# Antibody Fv variants against a DUF1318 domain-containing protein from Parvularcula

Target sequence: MTFSRRLFGACAAILVTLGAAHAAPPIIEEAKANCVVGERIDGYLGIVDGAAANDALRREVRVINQQRSAAYDNLASKNGVTVAVAAKATAERVINGAPSGHCVQNESGEWIRVP

Starting Fv, numbered sequentially along each chain: VH: EVQLVESGGGLVQPGGSLRLSCAASGFTFSDHWMNWVRQAPGKGLEWVGEIYNGADSYTTHYAESVKGRFTISRDDSKNSLYLQMNSLKTEDTAVYYCARVLRDEDPYGVDYFSLDPWGQGTTVTVSS VL: DIVMTQTPLSLSVTPGQPASISCKSSQSLSSGFDDNGLNWVLQKPGQSPQRLIYEVSNRASGVPDRFSGSGSGTDFTLKISRVEAEDVGVYYCMQWVTLFTFGQGTKLEIK

The two are predicted to dock like this:
Amino acid sequence: MTFSRRLFGACAAILVTLGAAHAAPPIIEEAKANCVVGERIDGYLGIVDGAAANDALRREVRVINQQRSAAYDNLASKNGVTVAVAAKATAERVINGAPSGHCVQNESGEWIRVP
Amino acid sequence: EVQLVESGGGLVQPGGSLRLSCAASGFTFSDHWMNWVRQAPGKGLEWVGEIYNGADSYTTHYAESVKGRFTISRDDSKNSLYLQMNSLKTEDTAVYYCARVLRDEDPYGVDYFSLDPWGQGTTVTVSS
Amino acid sequence: DIVMTQTPLSLSVTPGQPASISCKSSQSLSSGFDDNGLNWVLQKPGQSPQRLIYEVSNRASGVPDRFSGSGSGTDFTLKISRVEAEDVGVYYCMQWVTLFTFGQGTKLEIK
């Protein structure tokens, strides 16, 4: 009595696109570790409320978000969903896997530090 | 009056070197990123590279076509931007413009960049 | 790299008539904060380039209201509602989201 295997196939088709080809630059990795940059609930990076960010960091966040936007367009097209749905599904997985000390948004849009 | 004035263009042989200058006035130069943009005769605009200000560690980026041959630097005490061009090729023949990166912020706090103003340009001719 | 493609590359317009220039990017210019990583630059004959439109739709100081910009994602448009003789020159779109990339230019002439 084992019916669970069909669910893994469907979920795996959505999961694939923010891999190693999109490795974050050192300025972004440092900013995440210091809770200056965090994961938004909508699938994009954001500057954490009240954090100080210089122009170089803001530009790198914009570059990453453009790369994510392009990846979400591809995911949405391949899976017959909207870009927002693809982005939010990705956000849920990234936020759930975020390292201790990083910052993420909760469902209310509030920034929390991962314990 | 915000102003950028390029100088140092001229005639040079392939393989040669040339250094361009851009003198800035009318604004706080050290607060701004700067760009070089070029235009070959009868052609469109081509981005050459950028340099950040001191707050962003003077980081530079280059178009692939000039990487390894061109170096952007600045001297904030002299309000000056520089382009050192080495190993020049005939395809580097162009008018070279400097341009200020203007950071625009809308009421919702989203940062945008544009190029304003542009200098008058200086002509580099690489002739074999 | 993001490639910017302009159409048409040349326009010849009767004075008083509208003109429209298309700019398409090879990748979306959206960045999660905004969709506004596109500028328009004008180079009049014998002059250096000048800022025309920034952030897709905002006119630079001194630009007449007959100029308007629009678009999002990969598709952007510059419109001139009534072309005047002083509008002649080459119009470039430019993205600034990842480095800087210009379109090929669109030459506007009066016929």

All structures and outcomes here are computational predictions, untested by experiment.

## The light chain along the target helix

The first design mutates light Q to H at position 27, where the glutamine hydrogen-bonds to target Q66. Predicted affinity falls sharply, and the starting Fv remains the parent, the best design so far. No reliable binding pose emerges, so the cause is uncertain, though the rigid ring may fit poorly.

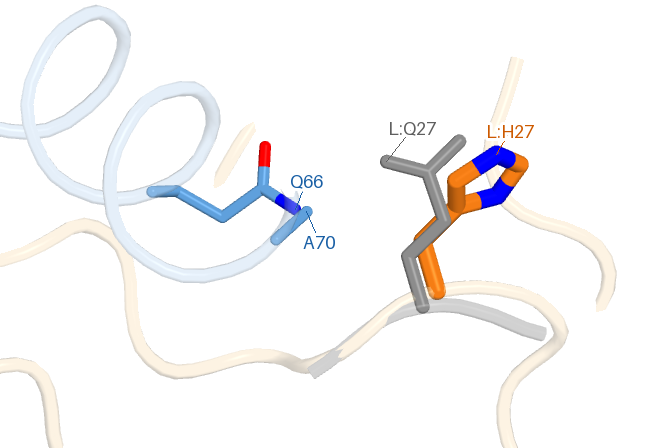
Light Q to H at position 27, overlaid on the parent's pose, with the old side chain gray, the new one orange, and target Q66 and A70 blue. In every panel, a dashed line is a polar contact in that particular model; the text counts only contacts that most of the models share.

Light T to D at position 98 replaces a residue that only grazes target V63. This design is much less likely to bind, by the model. It cannot be placed with confidence, perhaps because a charge is costly beside a nonpolar valine.

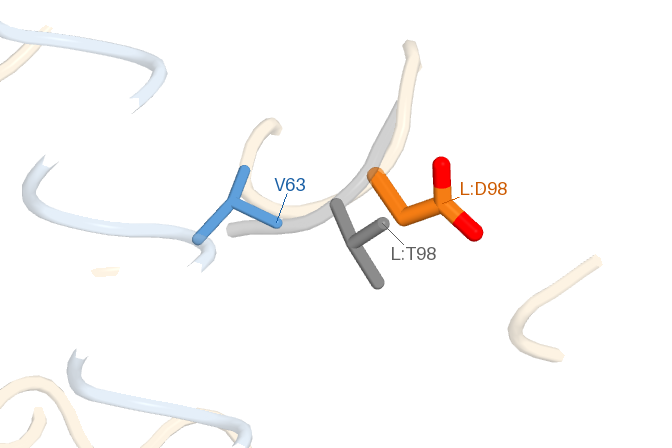
Light T to D at position 98, with target V63.

Light S to R at position 30 alters a serine in marginal contact with target N65, Q66 and S69. Predicted affinity rises greatly, and this design becomes the parent. The arginine forms a salt bridge with target D73, while light S31 settles against target N65 and Q66. A long, positive side chain probably reaches surface that serine cannot.

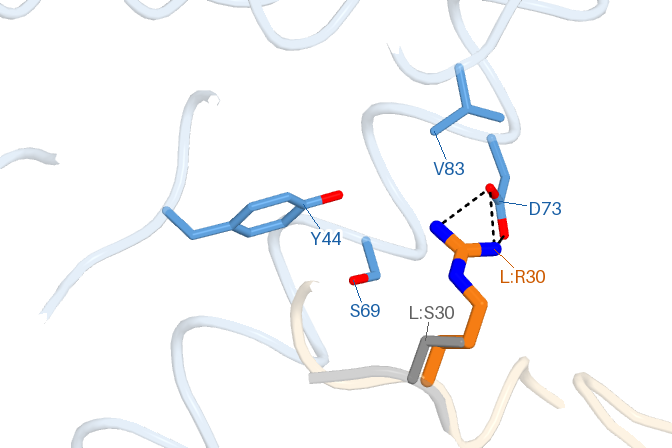
Light S to R at position 30, with target Y44, S69, D73 and V83.

Light F to P at position 33 changes a ring that rests against target D42 and Y44. Predicted affinity is essentially unchanged, and the parent is kept. Proline covers the same residues, suggesting that this patch does not require an aromatic partner.

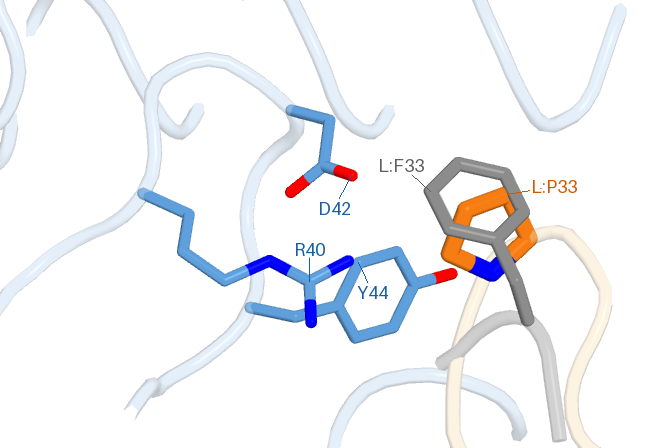
Light F to P at position 33, with target R40, D42 and Y44.

Light N to D at position 36 puts a charge on a residue that hydrogen-bonds to target R62. The mutation is computed to be strongly unfavorable. Despite their opposite charges, the aspartate hardly meets target R62, and light R30 loses its salt bridge. The neutral amide may help hold the loop in shape.

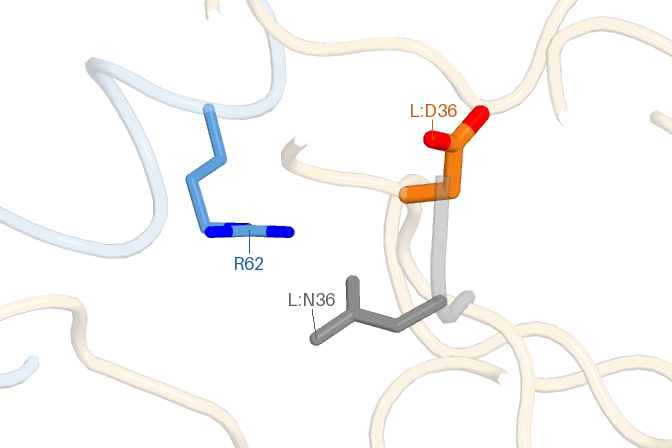
Light N to D at position 36, with target R62.

## Both chains around target N54 to Q66

The next design combines heavy D to Q at position 111, light R to T at position 30 and light V to W at position 97. In the parent, the aspartate pairs with target R58, the arginine pairs with target D73, and the valine lies against target R62 and Q66. Together the mutations are expected to reduce affinity greatly. No dependable complex is predicted; lost charge pairs or crowding by tryptophan could be responsible.

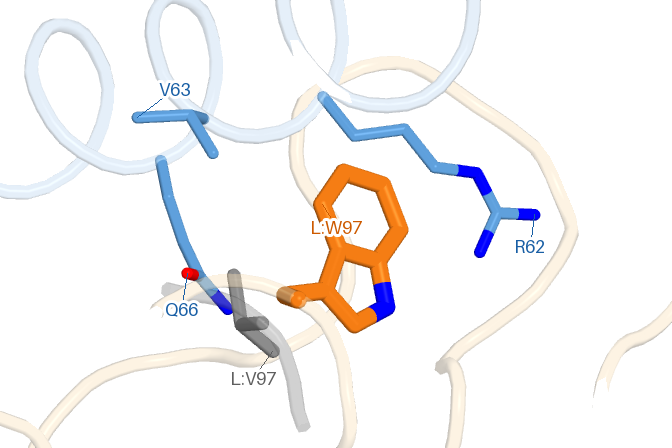
Light V to W at position 97, with target R62, V63 and Q66.

Heavy Y to F at position 52 accompanies light R to L at position 30 and light N to Y at position 36. The original tyrosine touches target A56 and hydrogen-bonds to target R59, while the light residues engage target D73 and R62, respectively. Predicted affinity falls steeply, and the pose is unresolved. Each mutation removes a polar group used at the interface, but their effects cannot be separated.

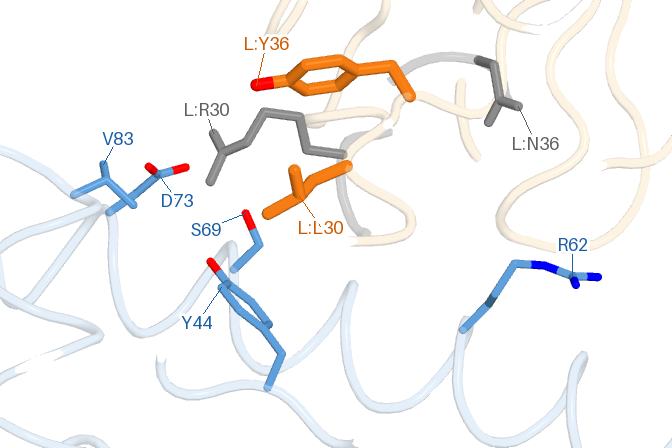
Light R to L at position 30 and N to Y at position 36, with target Y44, R62, S69, D73 and V83.

Heavy D to W at position 56 replaces an aspartate that hydrogen-bonds to target N54 and the backbone of target A56, close to the like-charged target D55. By the model, binding becomes far less likely. With no trustworthy pose, one inference is that a bulky ring unable to accept those bonds costs more than relief from repulsion gains.

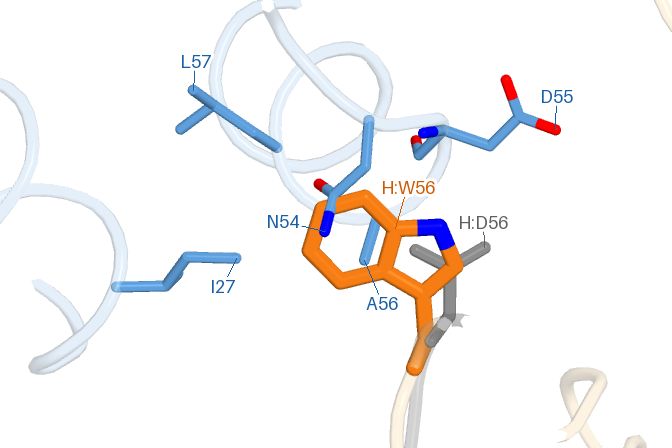
Heavy D to W at position 56, overlaid on the parent's pose, with target I27 and N54 to L57.

Heavy D to G at position 111 removes a side chain that forms a salt bridge with target R58 but also lies near target D55. The mutation is computed to be about neutral, and the parent stands. Glycine keeps the backbone hydrogen bond to target R62. The aspartate's attraction and repulsion may roughly cancel.

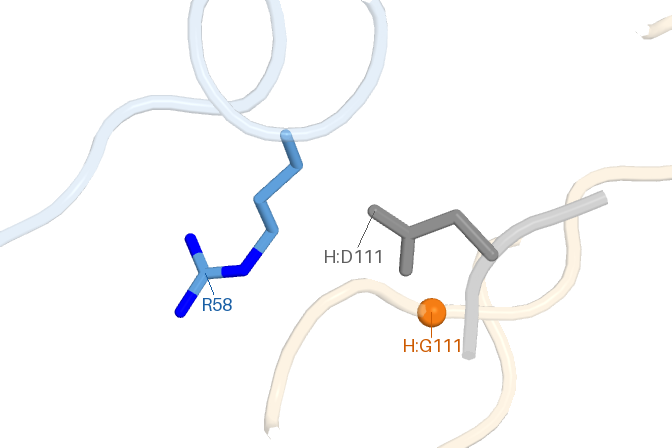
Heavy D to G at position 111, with target R58.

## CDR-L1 and the heavy-chain loops

Light R to Q at position 30 exchanges the partner of target D73 for a neutral residue. This is expected to reduce affinity substantially. Like the original serine, glutamine only brushes target N65, Q66 and S69, and neighboring light G32 loses its backbone bond to target S69. Polarity alone seems not to replace arginine's reach and charge.

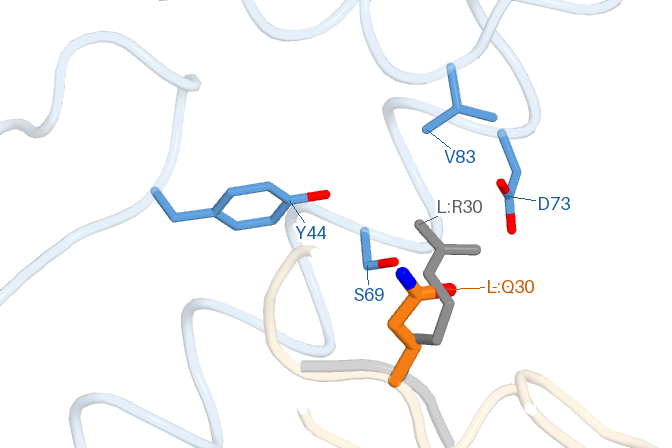
Light R to Q at position 30, with target Y44, S69, D73 and V83.

Another design joins heavy Y to R at position 52, light G to L at position 32 and light G to D at position 37. The tyrosine contacts target A56 and R59, light G32 bonds through its backbone to target S69, and light G37 has no stable contact. The combination is computed to be highly unfavorable. It yields no convincing pose, and repulsion from target R59 or strain from replacing the glycines are both plausible causes.

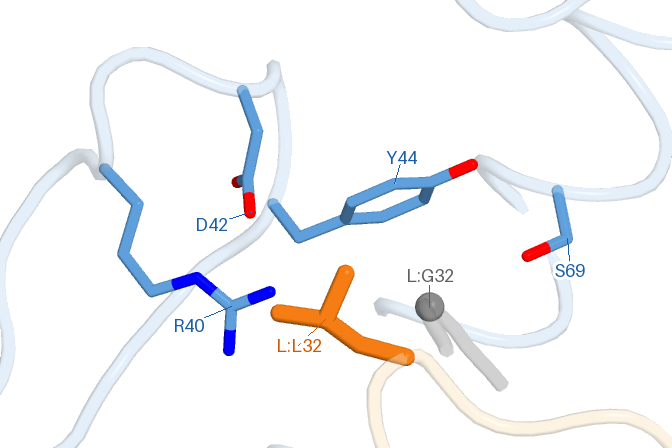
Light G to L at position 32, overlaid on the parent's pose, with target R40, D42, Y44 and S69.

Within the light chain, S to R at position 28, R to K at position 30 and S to W at position 31 come together. Light S28 bonds through its backbone to target Q66, light R30 pairs with target D73, and light S31 nestles against target N65 and Q66 while bonding to the target R62 backbone. Predicted affinity falls markedly, leaving the binding geometry uncertain. Tryptophan may be too large here, although no mutation is isolated.

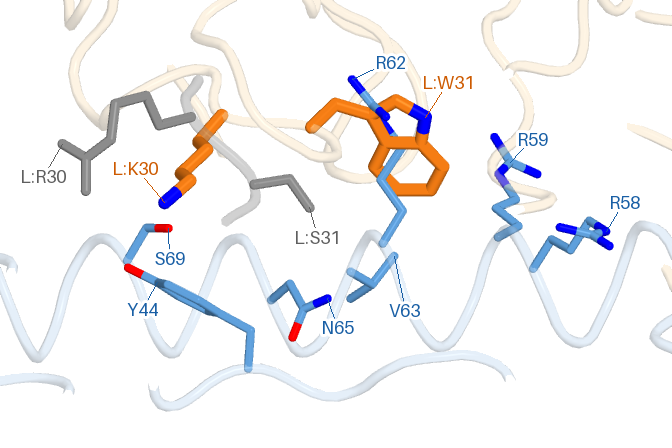
Light S to W at position 31 and R to K at position 30, overlaid on the parent's pose, with target residues including R62, N65 and S69.

Light G to E at position 37 adds a side chain where the parent makes no lasting contact. The design is less likely to bind, by the model. Glutamate does gain a salt bridge with target R62, so its contacts do not explain the loss; the loop may need glycine's flexibility.

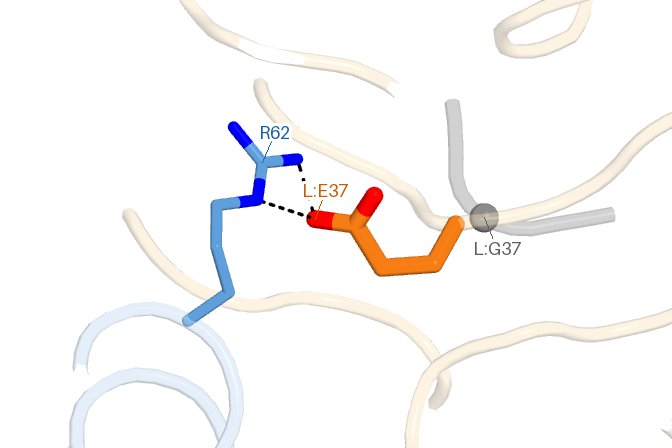
Light G to E at position 37, with target R62.

Heavy D to G at position 111 and light F to P at position 33 return alongside light S to V at position 31. The old residues contact, respectively, target R58 and R62, target D42 and Y44, and target R62, N65 and Q66. The set is expected to enhance affinity, and the design becomes the parent. Valine sits against target R62 and Q66, proline keeps the phenylalanine's partners, and glycine has no persistent contact. Because the other mutations are each neutral alone, valine's nonpolar packing is a likely contributor, though it may depend on them.

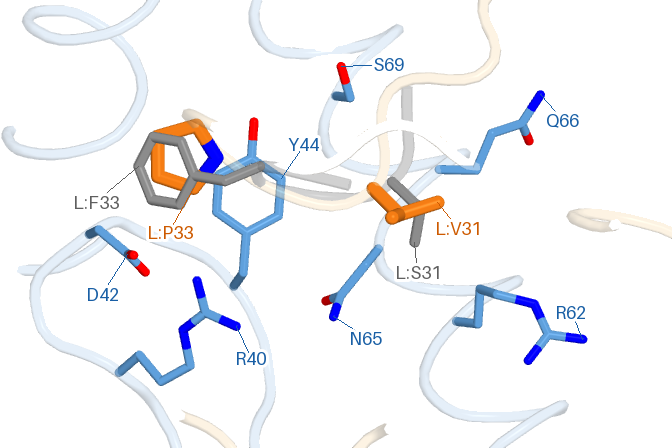
Light S to V at position 31 and F to P at position 33, with target residues including D42, Y44, R62 and Q66.

On this parent, heavy W to R at position 33 and heavy D to E at position 56 join light S to A at position 28. The tryptophan covers target D55, A56 and R59, the aspartate bonds to the backbone of target D55 and A56, and the serine's backbone bonds to target Q66. Predicted affinity falls a long way. Glutamate and alanine preserve those bonds, whereas the arginine lies near target R59, making repulsion a plausible but unproven cause.

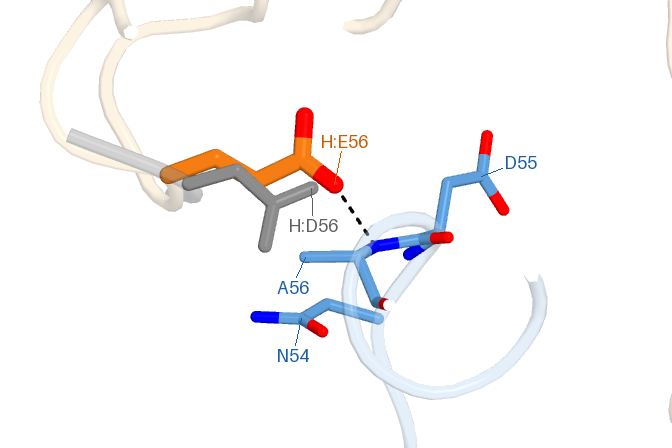
Heavy D to E at position 56, with target N54, D55 and A56.

## The interface as a whole

The best design carries heavy G111 with light R30, V31 and P33. Its complex is confidently modelled, and its predicted affinity is far above that of the starting Fv.

Its sequence: VH: EVQLVESGGGLVQPGGSLRLSCAASGFTFSDHWMNWVRQAPGKGLEWVGEIYNGADSYTTHYAESVKGRFTISRDDSKNSLYLQMNSLKTEDTAVYYCARVLRDEDPYGVGYFSLDPWGQGTTVTVSS VL: DIVMTQTPLSLSVTPGQPASISCKSSQSLRVGPDDNGLNWVLQKPGQSPQRLIYEVSNRASGVPDRFSGSGSGTDFTLKISRVEAEDVGVYYCMQWVTLFTFGQGTKLEIK

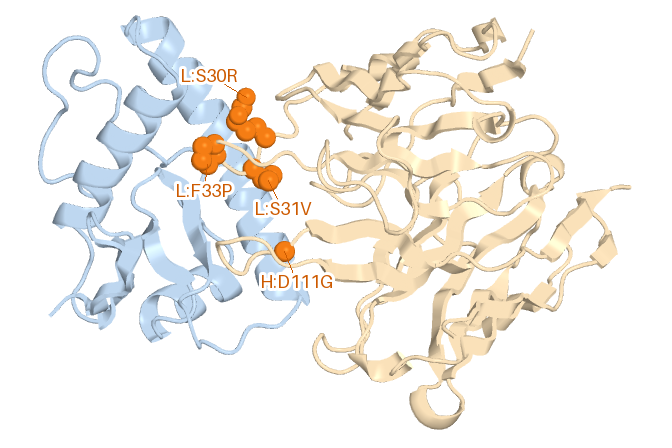
The final complex, with the target pale blue, the binder pale orange, and side chains that differ from the start as orange spheres.

On the light chain, the predictions favor arginine at position 30. It can reach target D73, although in the best design it lies against target S69 instead, so the salt bridge may be only part of its value. Compact nonpolar residues at light 31 and 97 suit the target helix around R62 and Q66, and either proline or phenylalanine at light 33 covers target D42 and Y44. Light Q27 is preferred to histidine.

On the heavy chain, they favor aromatic W33 and Y52 against target A56 and R59, acidic E50 paired with target R59, and a small hydrogen-bond acceptor at position 56. Heavy position 111 needs no side chain.

They disfavor acidic residues at light 36, 37 and 98, even where a salt bridge forms, and tryptophan at heavy 56. Less certainly, since the evidence comes from combined mutations, they also disfavor large rings at light 31 and 97 and positive charge beside target R59.